Reading the interface of a minibinder against an N-acetyltransferase domain-containing protein

The starting design is a helical minibinder of 72 residues, modelled with its second and fourth helices against the strands of its target, an N-acetyltransferase domain-containing protein.

Starting design: QTEQDRILDEIVRAFRRAGIRLTTPQRYFAYAYVAQARDPEERRRLIRALIAKFRRLERKHPGGFSHFDLLQ

Target: MTEYKDSLAESFKAGVTTVRNDKFHRYELHVDGELAVISQFLDKPGHIDFIHTETKPQFNGQGLAKVLAHFALDDVVASGKRIIPHCPYIAAYLKKHEGYEQDVDWPAEMPVGEPDNE

Computed backbone of the complex, before any changes:
Amino acid sequence: MTEYKDSLAESFKAGVTTVRNDKFHRYELHVDGELAVISQFLDKPGHIDFIHTETKPQFNGQGLAKVLAHFALDDVVASGKRIIPHCPYIAAYLKKHEGYEQDVDWPAEMPVGEPDNE
Amino acid sequence: QTEQDRILDEIVRAFRRAGIRLTTPQRYFAYAYVAQARDPEERRRLIRALIAKFRRLERKHPGGFSHFDLLQ
Repeated sequence: MTEYKDSLAESFKAGVTTVRNDKFHRYELHVDGELAVISQFLDKPGHIDFIHTETKPQFNGQGLAKVLAHFALDDVVASGKRIIPHCPYIAAYLKKHEGYEQDVDWPAEMPVGEPDNE
Repeated sequence: QTEQDRILDEIVRAFRRAGIRLTTPQRYFAYAYVAQARDPEERRRLIRALIAKFRRLERKHPGGFSHFDLLQ
């Protein structure tokens, strides 16, 4: 009798990998080898400035961007740099998740009288 | 700071001359792509290569191409 040992749970976990791509200045999440989420950044002295986060449409709704944000923010902190959250996704993530407060330099807030600053 | 702004301006001007308007994510993608250039001549070459890629993607995807198409 052959027992199916499942590697289903191992495949499921092994299917997701996260990595920093210094050549193209982004963090990447891959699902079974396919690039699914990116977080673009600029590497500045003392800071990583997050610009844009995007999920490939077929991977929407699976919480993958949150996984990448967690990996990327931890990697930045581990490297000894501070976070600038110009990226709306990363900014929202930081407002919802504790632990990075001392490592973040928030962009200047828009003056109240300038609603279309961007 | 200032050099970053100059490189971004150079990119935007070159794309505009080619008839291509960059979205904000595309603009910073282009910056990251050419930031590795070691001198202005290499930067201009990388910009031209990227413009050629944008034109190929526009032809391949007449209804529009995604940011992920650029990452290939």

On the binder's second helix, Pro25 makes a backbone hydrogen bond to target Gln40 and rests on His52. Binder Tyr28 lies on target Leu42 and Ile51, binder Tyr31 on Leu42, and binder Ala32 on His25. On the fourth helix, His67 meets target Ile38 and Glu54, and Leu71 leans on target Arg26. Binder Phe68 spans target Leu35, Ala36, Ile38, Glu54, Thr55 and Lys56.

All structures and binding effects here are computed and would need experiments to confirm them. Every swap is in the binder, and each trial is compared with the parent sequence, the best design up to that point.

1. Q: What does Y28H do in the second helix? A: Predicted binding is about unchanged, and the parent sequence stays. Histidine offers a smaller, more polar ring than the tyrosine that covers target Leu42 and Ile51. The variant cannot be placed reliably, so whether it keeps those contacts is unknown.

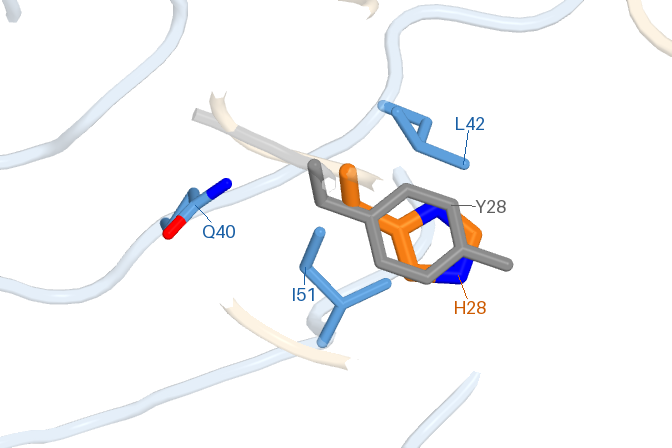
Y28H beside target Gln40, Leu42 and Ile51, with the old side chain gray, the new one orange and target residues blue. In every panel, a dashed line is a polar contact in that particular model; the description keeps to bonds found in a majority of the models.

2. Q: How does L71K fare near the end of the chain? A: It is predicted to bind worse. Binder Leu71 rests against target Arg26, and lysine would bring a positive charge near another. Repulsion is plausible, though no dependable model of the complex shows it.

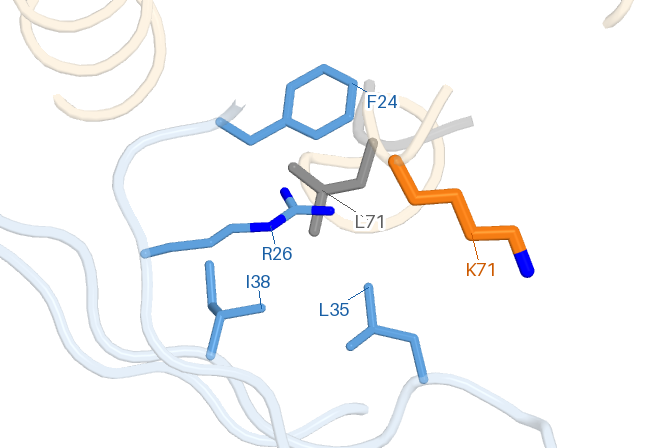
L71K with target Phe24, Arg26, Leu35 and Ile38.

3. Q: What happens when P25S and H67A come together? A: The pair underperforms in silico. Serine removes the proline ring from target His52, while alanine shortens the side chain reaching target Ile38 and Glu54. Either could cost contact surface, but the pose is uncertain and their effects cannot be separated.

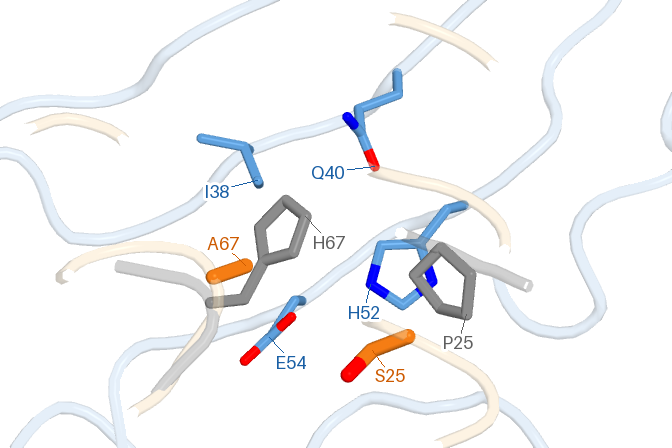
H67A and P25S with target Ile38, Gln40, His52 and Glu54.

4. Q: And the neighboring swaps H67Y and F68S? A: These are predicted to impair binding, and no clear pose emerges. Serine is too small to cover the patch from target Leu35 to Lys56 that binder Phe68 occupies. That is a likely cost, although tyrosine's own effect remains unresolved.

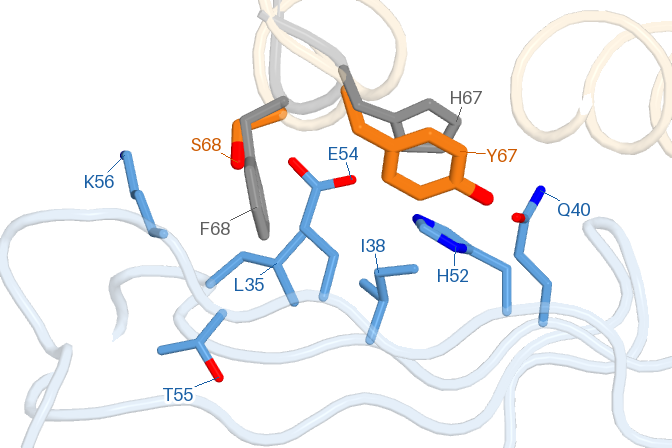
F68S and H67Y, laid onto the earlier design's pose, with target Leu35, Ile38, Glu54 and Lys56.

5. Q: Where do P25E and F68A take the design? A: It is predicted to bind worse, with no trustworthy placement. Glutamate replaces the rigid proline by target Gln40 and His52, and alanine leaves only a methyl group where a ring covered target Ile38 and its neighbors. Both could contribute.

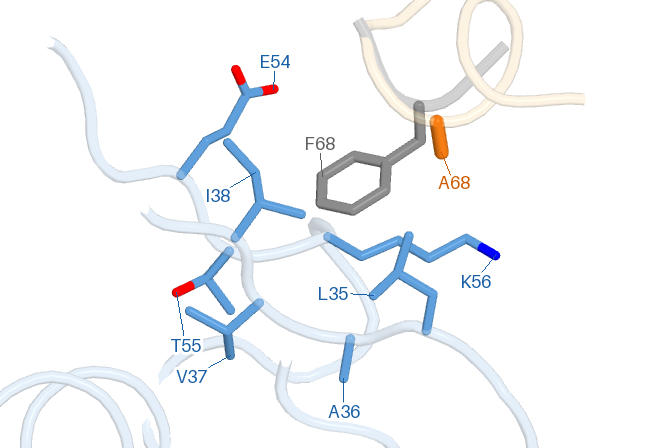
F68A, laid onto the earlier design's pose, with target Leu35, Ala36, Ile38 and Thr55.

6. Q: What about F68Y on its own? A: This swap underperforms in silico. It adds only a hydroxyl to the ring lying among target Leu35, Ile38 and Thr55. The site may lack room or a hydrogen-bond partner for that group, but the variant's position is too uncertain to tell.

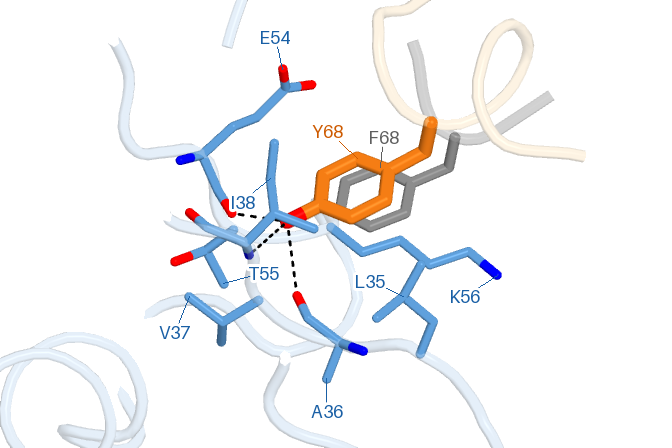
F68Y with target Leu35, Ala36, Val37, Ile38 and Thr55.

7. Q: What is the combined effect of Q4L, A32I, H67Y and F68E? A: Binding is predicted to be worse, and the complex is poorly defined. Binder Gln4 only grazes target Leu42 and Lys44, while isoleucine adds bulk by target His25. Glutamate at 68 would put a charge near hydrophobic target Ile38 and acidic Glu54, making it a suspect, though no swap is isolated.

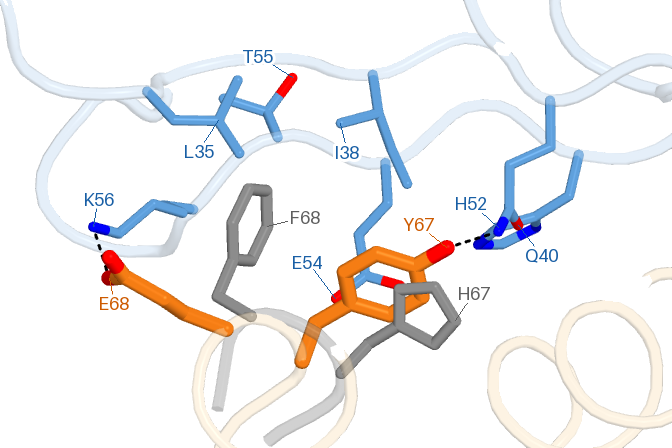
F68E and H67Y with target Leu35, Ile38, Glu54 and Lys56.

8. Q: What does A35D do further along the second helix? A: It is predicted to bind far better and becomes the parent sequence. Alanine hardly reaches target His25, whereas aspartate rests against it and forms a hydrogen bond. Binder Gln36 also gains contact with target Lys23. A longer, polar side chain appears to secure this end of the helix.

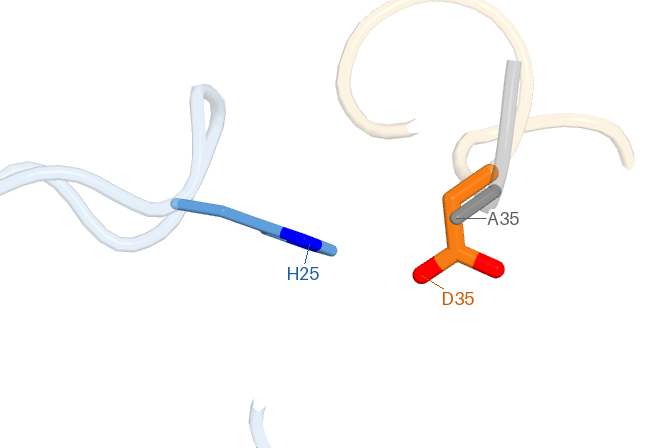
A35D with target His25.

9. Q: How do D9R, E10A, E42A and H67F fare together? A: They outperform the parent sequence in silico and are carried forward. Binder positions 9, 10 and 42 have no lasting target contact, before or after. His67 now only brushes the target, but phenylalanine settles on target Ile38 and Gln40, with a backbone hydrogen bond to Glu54. Binder Tyr33 gains target Phe24, while binder Asp35 and Leu71 lose their packing. The hydrophobic ring may help, but so may removing acidic residues.

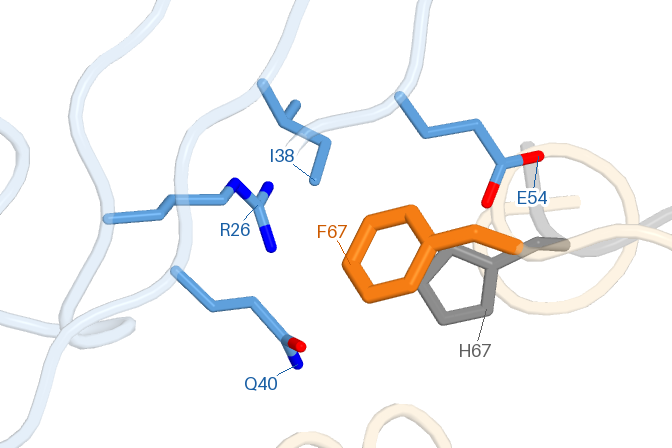
H67F with target Arg26, Ile38, Gln40 and Glu54.

10. Q: What follows from Q1M with Y28N? A: The variant is predicted to bind far worse and has no reliable pose. Binder Gln1 merely skims target Lys44 and Pro45, whereas Tyr28 covers target Leu42 and Ile51. Putting a small polar amide on that hydrophobic surface is the likelier cost, though unproven.

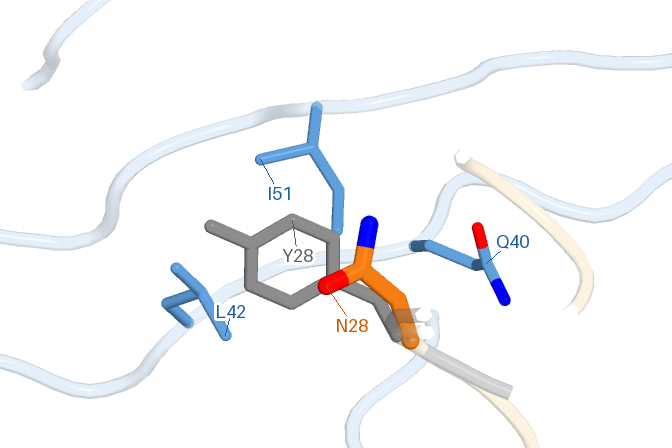
Y28N with target Gln40, Leu42 and Ile51.

11. Q: What do L46E and E58Q do in the third helix? A: They are predicted to improve binding, and both join the parent sequence. Neither position touches the target consistently, before or after, so the contacts do not explain the gain.

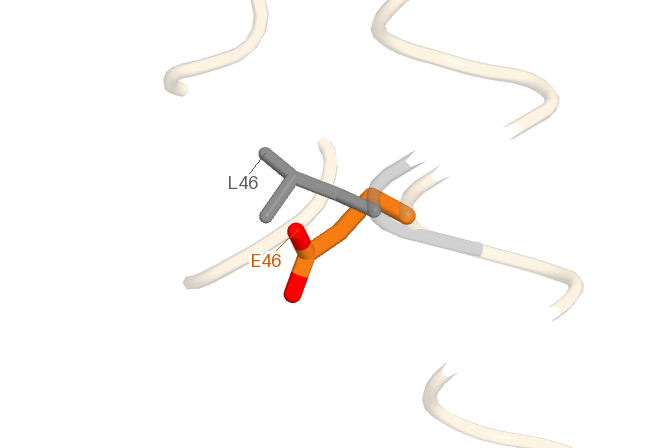
L46E, with no target residue near enough to be drawn.

12. Q: How does the design respond to Y28L, Y33F, F67Y and F68L? A: It underperforms in silico by a wide margin. Binder Leu28 keeps target Ile51 but loses Leu42, and binder Leu68 no longer reaches target Leu35 or Ala36. Binder Phe33 stays on target Phe24, while binder Ala32 leaves target His25. New hydrogen bonds, from binder Tyr67 to target Arg26 and binder Ser66 to target Glu54, seemingly cannot offset the coverage lost with the two rings.

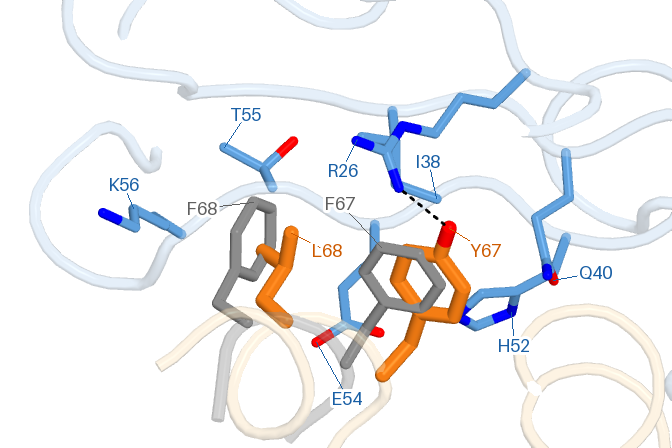
F68L and F67Y with target Arg26, Ile38, Glu54 and Lys56.

13. Q: What comes of pairing P25S with F68I? A: The pair is predicted to impair binding greatly. Binder Ser25 hydrogen-bonds to target His52, but the backbone bond to Gln40 disappears. Binder Ile68 bonds through the backbone to target Glu54, yet packs only on Glu54 and Lys56. The binder shifts, bringing its Leu71 onto target Leu35 and Ile38 and breaking its Gln4 bond to target Asp43. Either swap could be unsettling the fit.

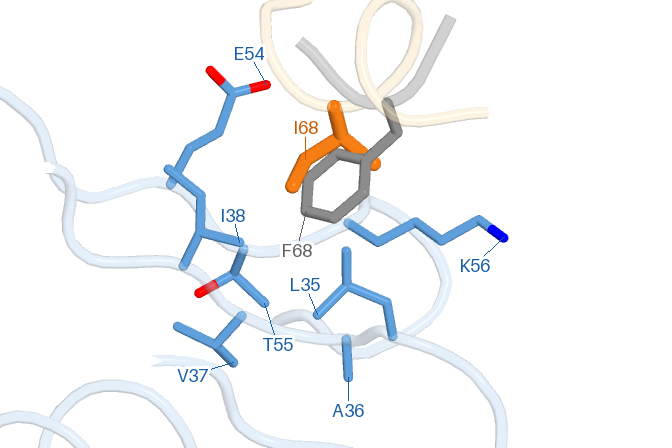
F68I with target Leu35, Ile38, Glu54 and Lys56.

14. Q: What happens with D35Y and F67Y? A: The variant is predicted to bind better and becomes the parent sequence. Binder Asp35 has only a glancing contact with target His25 by now, whereas tyrosine lies against it and hydrogen-bonds to the backbone of target Lys23. Binder Tyr67 adds a hydrogen bond to target Arg26 and keeps Ile38 and the Glu54 backbone bond, though it leaves Gln40. Binder Ala32 loses target His25. Both tyrosines combine packing with polar contact, so either may supply the gain.

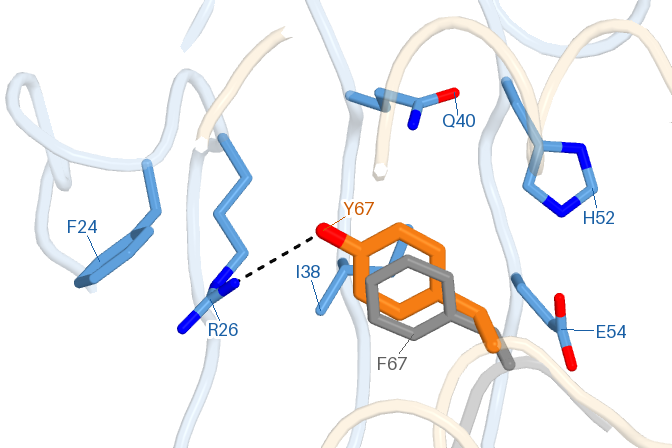
F67Y with target Arg26, Ile38, Gln40 and Glu54.

15. Q: How do Q4D, Y28W, Y35H and L71Y turn out? A: Predicted binding is far worse, and no credible pose is found. Aspartate would bring a negative charge near target Asp43, tryptophan may crowd target Leu42 and Ile51, and histidine may fall short of target Lys23. Binder Leu71 has little contact to lose. The cause remains open.

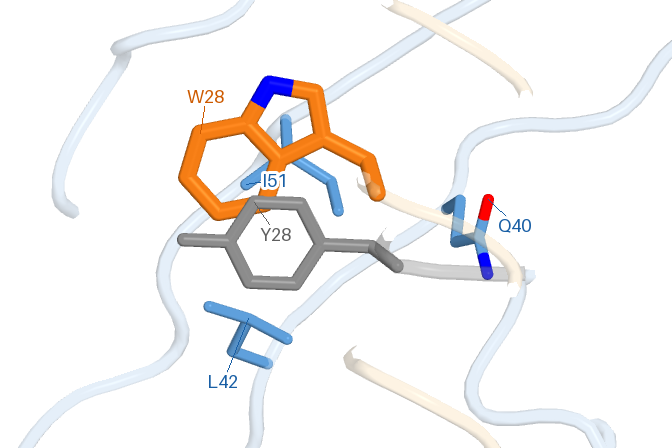
Y28W with target Gln40, Leu42 and Ile51.

16. Q: What do Q4E and F68M bring? A: They greatly underperform in silico. Binder Glu4 loses the hydrogen bond to target Asp43's backbone and scarcely meets Leu42. Binder Met68 gains a backbone bond to target Glu54 but gives up Leu35 and Ala36, suggesting that a flexible chain covers this patch less well than a flat ring. Binder Gln36 also releases target Lys23, and binder Tyr67 loses its bond to target Arg26.

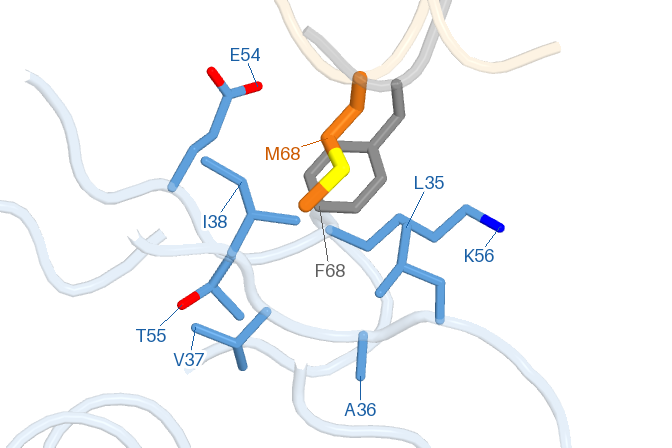
F68M with target Leu35, Ala36, Val37, Ile38 and Glu54.

17. Q: What is the effect of A32L with Y67F? A: The design is predicted to bind far worse. Binder Phe67 loses the hydrogen bonds to target Arg26 and Glu54, lying on Ile38, Gln40 and His52. Leucine at 32 trades target Phe24 for His25 and Leu42, while binder Gln4 and Pro25 lose their hydrogen bonds. Phenylalanine served at 67 in earlier parent sequences, so leucine's bulk may be displacing the helix, though the missing hydroxyl could also matter.

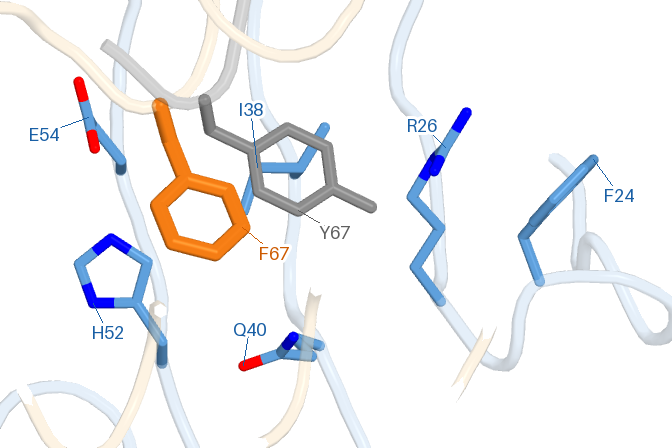
Y67F with target Arg26, Ile38, Gln40, His52 and Glu54.

18. Q: How do F29L and Q36L fare? A: They are predicted to impair binding. Binder position 29 touches the target only lightly with either residue. Leucine at 36 still rests on target Lys23 but lacks the amide that bonded to its backbone. Binder Gln4 and Tyr31 also lose target Leu42, and the bond to target Asp43 goes, so the cost may be spread across the interface.

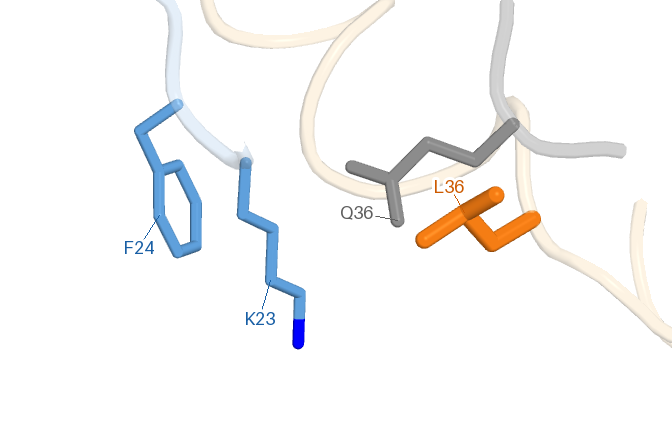
Q36L with target Lys23 and Phe24.

The best design overall comes from trial 14 and carries D9R, E10A, A35Y, E42A, L46E, E58Q and H67Y relative to the start. It is predicted to bind far better than the starting design, with a confidently modelled interface.

Final design: QTEQDRILRAIVRAFRRAGIRLTTPQRYFAYAYVYQARDPEARRREIRALIAKFRRLQRKHPGGFSYFDLLQ

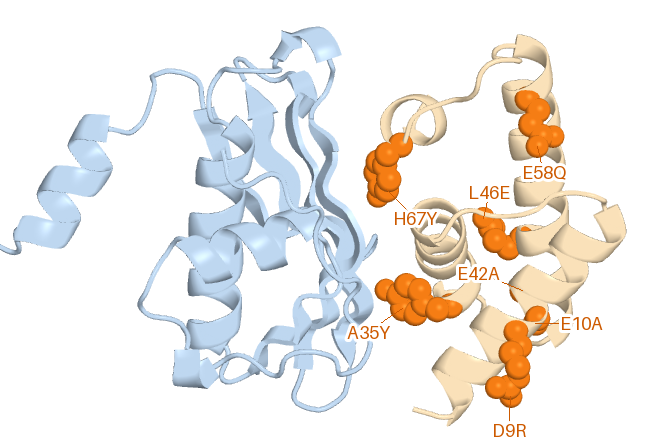
The final complex, with the target pale blue, the binder pale orange and side chains that differ from the start as orange spheres.

What does this target want from a binder? The predictions favor phenylalanine at binder position 68, spread over target Leu35 through Ile38 and Glu54 through Lys56. Every variant replacing it does worse, although only tyrosine is tried alone. They also favor Tyr28 and Tyr31 over target Leu42, with Pro25 by target Gln40 and His52. Histidine at 28 is neutral early on, while variants with asparagine, leucine or tryptophan there fare much worse alongside other swaps.

Around these residues, the predictions favor side chains that both pack and hydrogen-bond: binder Tyr67 at target Ile38 and Arg26, binder Tyr35 at target His25 and Lys23, binder Gln36 at target Lys23, and binder Gln4 at target Leu42 and Asp43. Position 35 gives the only gain traceable to a single swap, alanine to aspartate. Small Ala32 and aromatic Tyr33 sit against target Phe24.

The predictions argue against lysine at binder position 71 and, less directly, against bulk at 32, acidic residues at 4, and giving up broad aromatic contact in exchange for an extra hydrogen bond.